# Nanobody substitutions against a DUF6504 protein

The target is a DUF6504 domain-containing protein from Chloroflexota, possibly a single domain of it.

Target sequence: MSRFYAAGEKIAVETDEAQHPMSYIWQLQHYDVENIADHWRIDEDWWQQRLWRDYFKLTTTSGYLVLIYHDLVADNWYLQRVYD

Starting nanobody, numbered sequentially: QVQLVESGGGSVQAGGSLRLSCAASGSIDDSYSFGWFRQAPGKEREGVAALTVGDGSTYYADSVKGRFTVSLDNAKNTVYLQMNSLKPEDTALYYCAALVLYFDDDDRVRAKSYWGQGTQVTVSA

The two are predicted to dock like this:
């Protein structure tokens, strides 16, 4: 396990109307979301900035399990962890 | 889990300098962000300076920019606040705080803040 607490790599995400991820692009490759296995949010006040992230643990149709989050302050998405 | 202990506070004349220290228990890694805060009597606590360990970014309140410097010594697990050109308006109880990201037992990312007890800084005119 590496990079638990780094910001992660910025990715482009397509979402449905509920703002749930449907697909993403990482390192110039496209990944389709198969199943969202877990979803939670963190919301903390910290030093003139809100830590406000929406986390999704999900599987891809290509067989990966990944952790991505939506930084709700900056409106950016990040890939934080690839499991296995 | 994380304990923070401040030191280095005291009394100085205006124009003087002080260096505050914040010793953290355990190893510091890129899941940590540190902040210095201060609270004068009858006022709200305010952020003074912050440092993100991962990318080394630093942030300062406008009232201290150019006078205060936050830094980290990883070997000593210690965050510093160098305070130069002190003014009577800098008189306050100064706190060190950490925001730590971690994985809980359900493998969910959580955030938790930790606070020191504070160290008094008094600047005489």
């Amino acid at each position: 396990m590496s990079r638990f607490y780094a910001a992660g790599e910025k990715i482009a995400v397509e979402t449905d109307e509920a703002q749930h991820p449907m697909s993403y692009i990482w390192q110039l490759q496209h990944y389709d979301v198969e199943n969202i296995a877990d979803h939670w949010r963190i919301d903390e006040d910290w030093w003139q900035q809100r830590l406000w992230r929406d986390y999704f643990k999900l599987t891809t149709t290509s067989g990966y399990l990944v952790l991505i989050y939506h930084d709700l302050v900056a409106d950016n998405w990040y890939l934080q962890r690839v499991y296995d | 889990q994380v304990q923070l202990v401040e030191s280095g506070g005291g009394s100085v004349q205006a124009g003087g300098s002080l260096r505050l220290s914040c010793a953290a228990s355990g190893s510091i890694d890129d899941s940590y962000s540190f902040g210095w805060f201060r609270q004068a009597p009858g006022k709200e606590r305010e952020g003074v300076a912050a440092l993100t360990v991962g990318d080394g970014s630093t942030y300062y309140a406008d009232s201290v920019k150019g006078r205060f410097t936050v830094s980290l010594d990883n070997a000593k697990n210690t965050v510093y606040l160098q305070m130069n050109s002190l003014k009577p308006e800098d008189t306050a109880l100064y706190y060190c705080a950490a925001l730590v990201l971690y994985f809980d037992d359900d493998d969910r990312v959580r955030a938790k803040s930790y606070w020191g007890q504070g160290t008094q800084v008094t600047v005489s005119a």

All structures and binding outcomes here are computed predictions, not measurements.

## Design 1

The starting nanobody receives Y to P at position 59 (CDR2) and Y to E at position 102 (CDR3). Y59 rests on target W47, while Y102 has no steady contact.

The pair is predicted to improve binding and becomes the template. P59 reaches both W47 and Q48 of the target, and E102 makes no steady contact. The compact proline may fit this loop better, though neither substitution is tested alone.

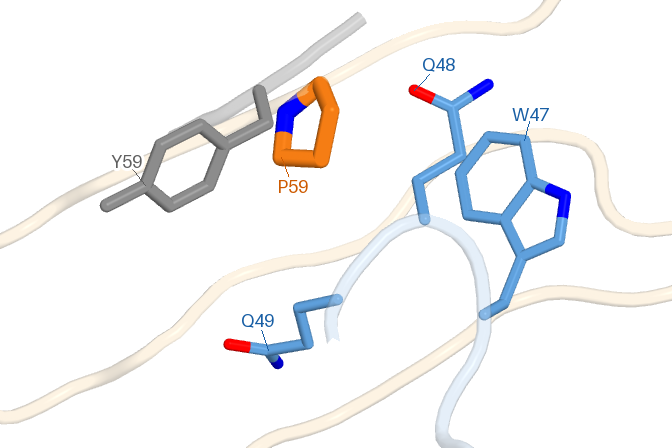
Y to P at position 59 near target W47, Q48 and Q49, with the old side chain gray, the new one orange and target residues blue. In every panel, a dashed line is a polar contact in that particular model; the description keeps to bonds found in a majority of the models.

## Design 2

The substitutions are G to A at position 35 (CDR1), and L to G at position 99 and R to A at position 108 (CDR3). G35 grazes target W46 and L99 packs against it. R108 forms a salt bridge with target D38 and lies on W40.

Predicted affinity decreases sharply. No reliable pose emerges, so the new contacts are unknown. Removing both a hydrophobic contact and a charge pair is a plausible cause.

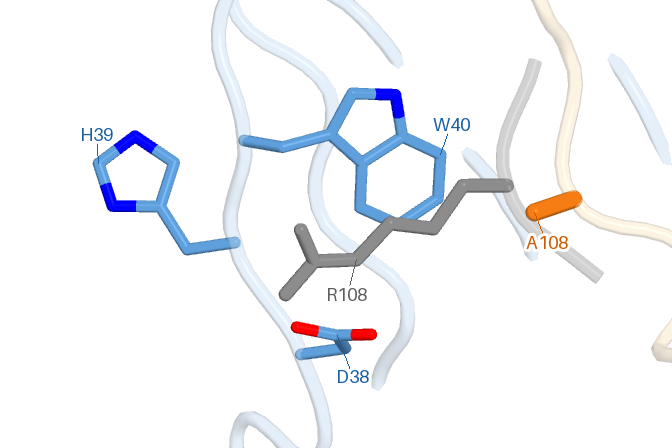
R to A at position 108, with target D38, H39 and W40.

## Design 3

This design has D to Q at position 30 and F to Y at position 34 (CDR1), plus T to R at position 52 (CDR2). D30 and F34 only brush target A6 and W46, respectively, and T52 hydrogen-bonds to target Q49.

Predicted affinity increases, making this the template. Q30 packs against A6, Y34 has no steady contact, and R52 makes a backbone hydrogen bond with Q49. Binder S57 also gains one with Q49, while binder Y32 bonds to the target's R50 backbone and meets L51. This wider network probably helps.

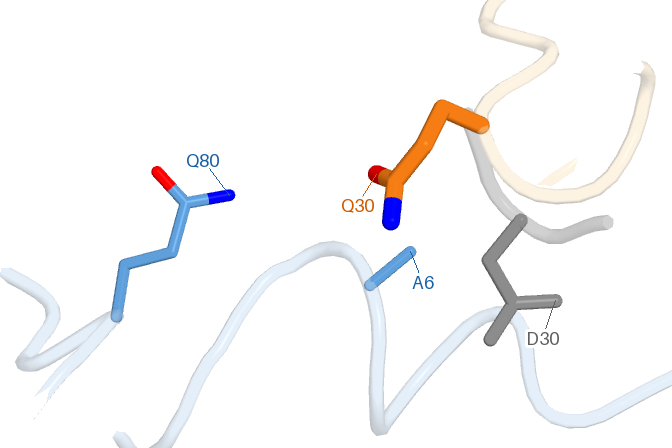
D to Q at position 30, with target A6 and Q80.

## Design 4

Next come P to Q at position 59 and S to D at position 113 (CDR3). P59 lies along target W47, Q48 and Q49, and S113 against W46.

Predicted affinity is essentially unchanged, and the template stays. Q59 retains only Q48, and D113 hardly reaches W46. Hydrogen bonds around target Q49 are both lost and gained, perhaps balancing out.

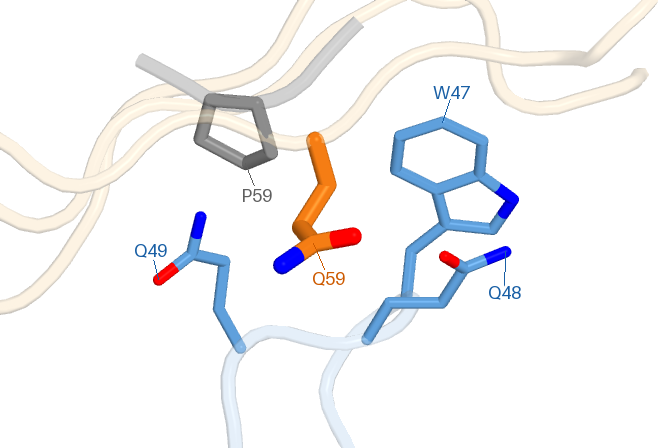
P to Q at position 59, with target W47, Q48 and Q49.

## Design 5

CDR3 takes V to M at position 109 and R to W at position 110. V109 has a backbone hydrogen bond with target W40 and packs against W40, I42 and Y55. R110 skims target I42.

The pair is predicted to leave binding about the same and is not kept. M109 preserves the backbone bond and meets F4 and Y55, while W110 takes over W40 and I42. The hydrophobic contacts seem merely redistributed.

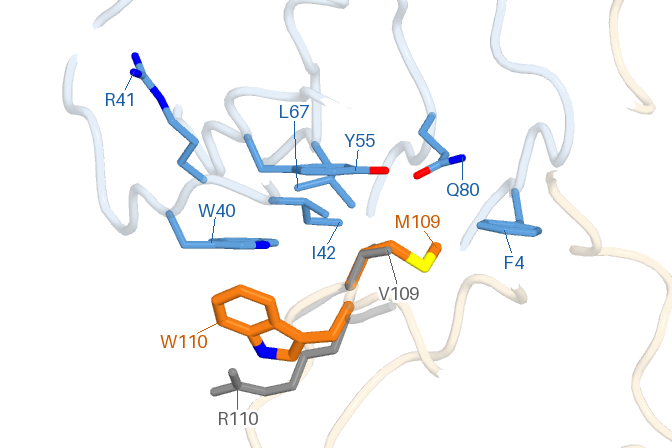
V to M at position 109 and R to W at position 110, with target residues including F4, W40, I42 and Y55.

## Design 6

Here the substitutions are R to Q at position 52 and D to P at position 106 (CDR3). R52 has its backbone bond with target Q49, and D106 lightly touches target K57.

Together they are predicted to impair binding severely. P106 gains a backbone bond with K57, but Q52 nearly leaves Q49, and binder Y32 and S57 lose their bonds to R50 and Q49. A loosened hold on that loop is one likely cause, and proline may also strain CDR3.

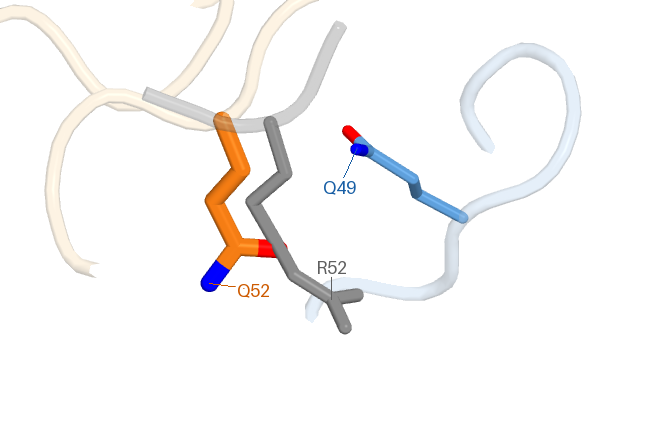
R to Q at position 52, with target Q49.

## Design 7

CDR2 receives A to Y at position 50 and V to H at position 53. A50 sits against target W47, and V53 has no lasting contact.

Predicted affinity decreases. H53 stays clear of the target. Y50 reaches W46, W47 and Q49, but binder Y32, S33 and R52 lose hydrogen bonds to that loop, suggesting that the large ring displaces it.

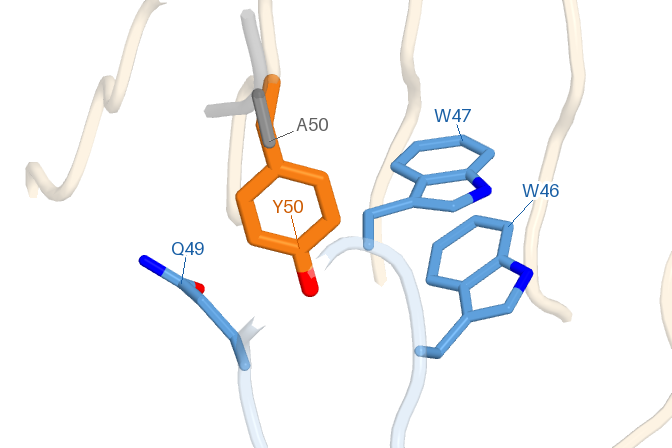
A to Y at position 50, with target W46, W47 and Q49.

## Design 8

This design combines S to P at position 57 (CDR2) with D to S at position 107 (CDR3). S57 bonds to target Q49 through backbone and side chain. D107 forms salt bridges with target K57 and R81 and a hydrogen bond with Y83.

The combination is predicted to impair binding. P57 keeps a backbone bond with Q49, but S107 has no steady partner. A neutral serine probably cannot replace a carboxylate at this positive patch.

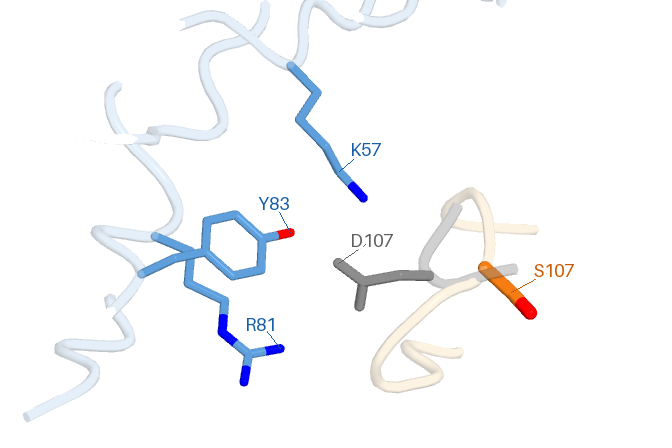
D to S at position 107, with target K57, R81 and Y83.

## Design 9

The substitutions are L to Q at position 51 (CDR2), P to N at position 59 and R to I at position 108. Binder L51 grazes target Q49, P59 covers W47 through Q49, and R108 engages D38 and W40.

A large decrease in predicted affinity follows. Q51 remains marginal. N59 keeps W47 and Q48 and bonds to Q49, which binder S57 releases. I108 still lies on W40 but cannot pair with D38, implicating the arginine's charge, as in design 2.

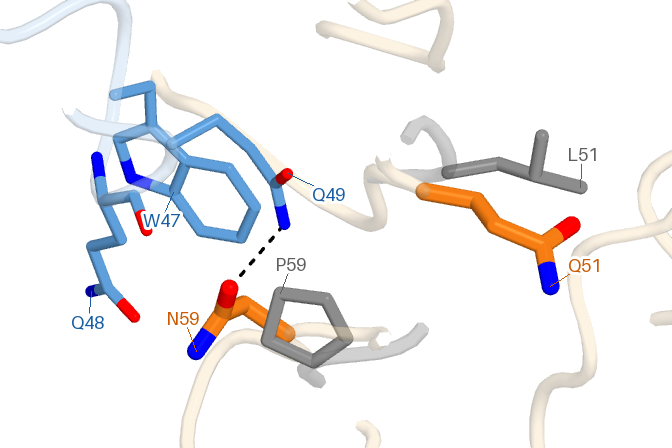
P to N at position 59 and L to Q at position 51, with target W47, Q48 and Q49.

## Design 10

CDR2 takes R to I at position 52 and P to Y at position 59. R52 bonds to target Q49, and P59 rests on W47 through Q49.

Predicted affinity falls. Both new residues touch Q49, Y59 with a hydrogen bond, but binder Y32, S33 and S57 lose bonds to the loop. As in design 6, replacing R52 accompanies a weaker network, so arginine may support it indirectly.

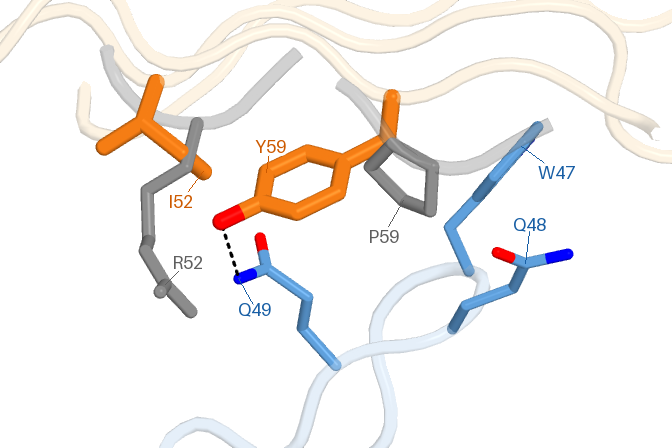
P to Y at position 59 and R to I at position 52, with target W47, Q48 and Q49.

## Design 11

CDR3 receives A to R at position 111 and S to L at position 113. A111 touches target E44, and S113 touches W46.

This pair is predicted to impair binding. R111 packs against target E44 and L51 without forming a salt bridge, and L113 stays on W46. Binder R52 and S57 lose bonds to Q49, so the added bulk may shift the loop.

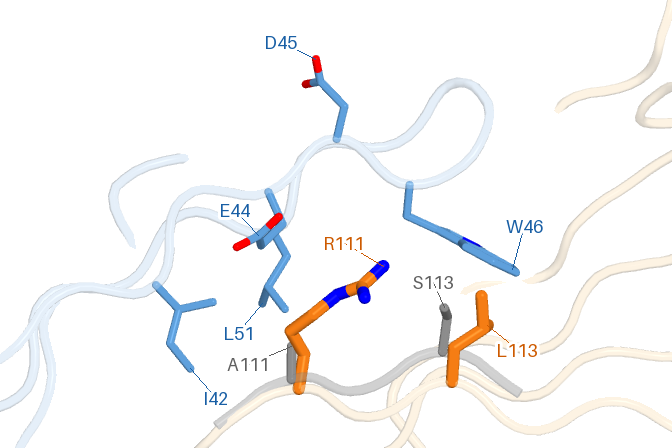
A to R at position 111 and S to L at position 113, with target I42, E44, D45, W46 and L51.

## Design 12

The substitutions are E to Y at position 102, restoring the starting residue, and S to R at position 113. E102 has no steady contact, and S113 lies against target W46.

Predicted affinity increases, and this becomes the template. Y102 makes no steady contact either. R113 keeps W46 while adding a salt bridge with target E44 and a hydrogen bond to the D45 backbone. Its length and charge likely suit this acidic stretch, offering bonds that aspartate and leucine do not make.

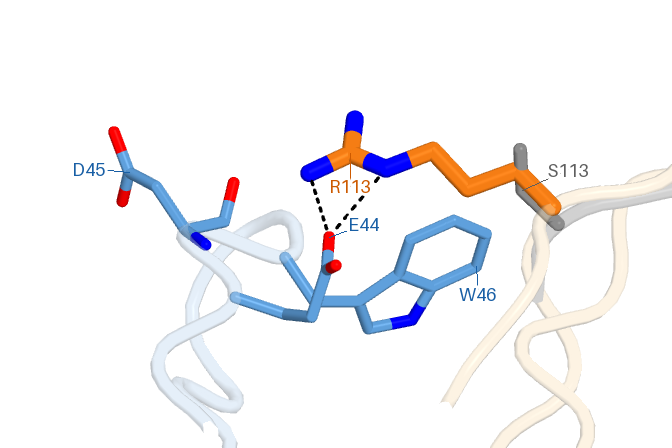
S to R at position 113, with target E44, D45 and W46.

## Design 13

This design has S to M at position 33 (CDR1) and F to M at position 103 (CDR3). S33 hydrogen-bonds to target W46 and Q49, and F103 packs against L67.

The substitutions are predicted to impair binding greatly. M33 touches the same partners without bonding, and binder Y32, R52 and S57 lose backbone bonds to the loop. M103 leaves L67. Both the small hydroxyl and the aromatic ring may be missed.

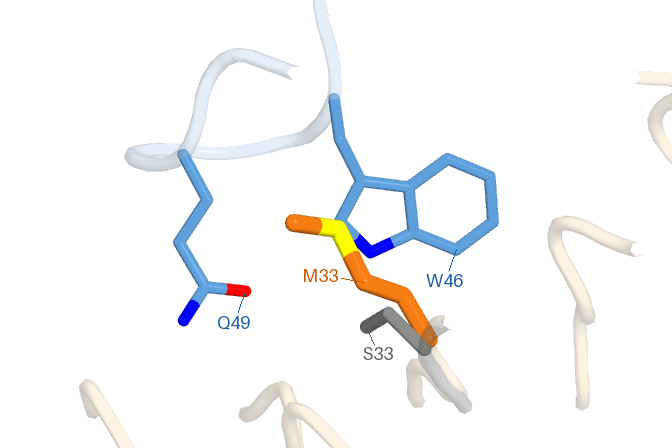
S to M at position 33, with target W46 and Q49.

## Design 14

Next are L to S at position 51 and D to M at position 107. Binder L51 skims target Q49, while D107 engages K57, R81 and Y83.

Predicted affinity decreases. S51 remains peripheral, and M107 only brushes W40, K57 and R81. As in design 8, losing the negative charge is the probable cost.

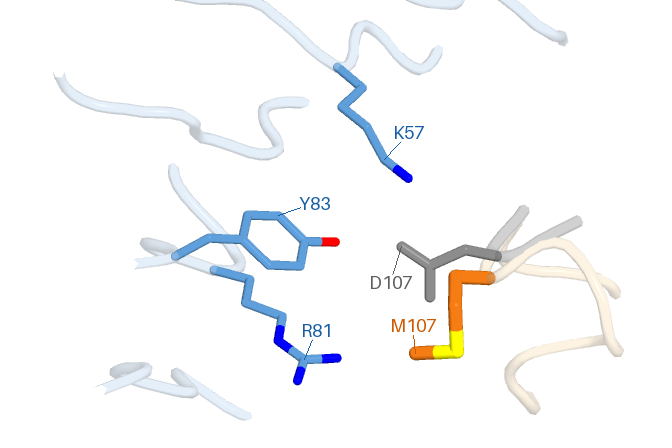
D to M at position 107, with target K57, R81 and Y83.

## Design 15

The substitutions are Q to D at position 30 and R to N at position 113. Q30 now only grazes target F4 and A6, while R113 engages E44, D45 and W46.

The pair is predicted to impair binding. D30 gains a bond to the target's Y5 backbone, but N113 retains only W46. The lost bonds to E44 and D45 apparently outweigh that gain.

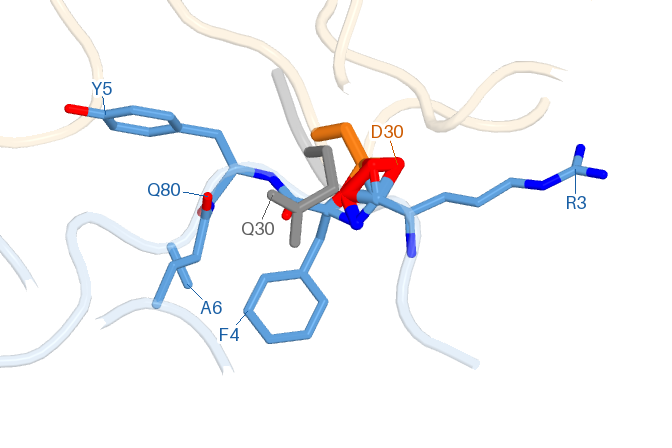
Q to D at position 30, with target residues including F4, Y5 and A6.

## Design 16

This design combines L to W at position 51, F to I at position 103 and R to H at position 110. F103 rests on target L67. Binder L51 lightly touches Q49, and R110 skims W40 through I42.

Predicted affinity drops. W51 and H110 stay marginal, while I103 loses L67, as methionine does in design 13. Phenylalanine may be better shaped to reach it.

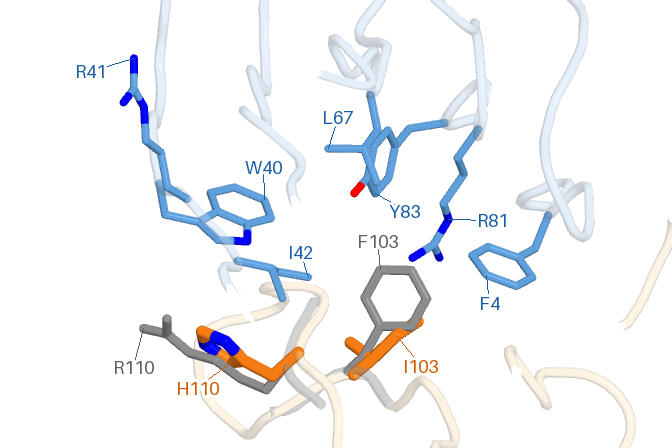
F to I at position 103 and R to H at position 110, with target residues including F4, W40, I42 and L67.

## What the predictions favor

Design 12 is the best overall, with a confidently modelled interface and much higher predicted affinity than the start. It carries Q30, Y34, R52, P59 and R113.

Final nanobody: QVQLVESGGGSVQAGGSLRLSCAASGSIDQSYSYGWFRQAPGKEREGVAALRVGDGSTPYADSVKGRFTVSLDNAKNTVYLQMNSLKPEDTALYYCAALVLYFDDDDRVRAKRYWGQGTQVTVSA

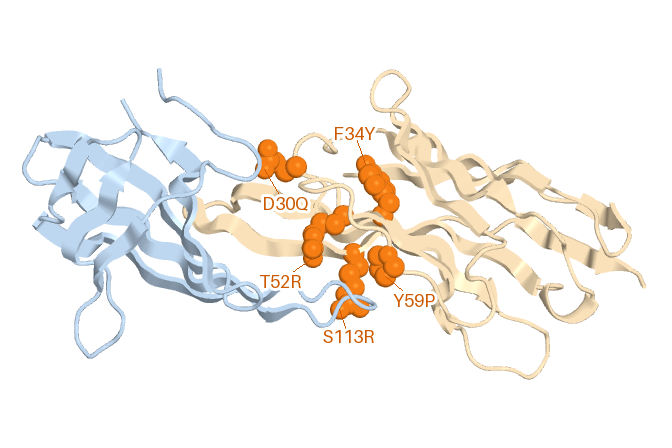
The final complex, with the target pale blue, the binder pale orange and side chains that differ from the start as orange spheres.

Because substitutions come in groups, preferences at single positions are inferences. The predictions favor enclosing the target's W46 and W47 with binder F37, A97, L99 and a small A50, with proline or possibly glutamine at position 59. Binder Y32, S33, R52 and S57 supply hydrogen bonds around target Q49 and R50.

In CDR3, they favor matched charges: D107 for target K57 and R81, R108 for D38, and R113 for E44. Binder F103 suits target L67, and a hydrophobic residue at position 109 covers Y55 while its backbone bonds to W40.

The changes to avoid are neutralizing those charges, replacing R52 or F103, and adding bulk at positions 33, 50 or 111, where extra packing tends to come at the expense of the loop's hydrogen bonds.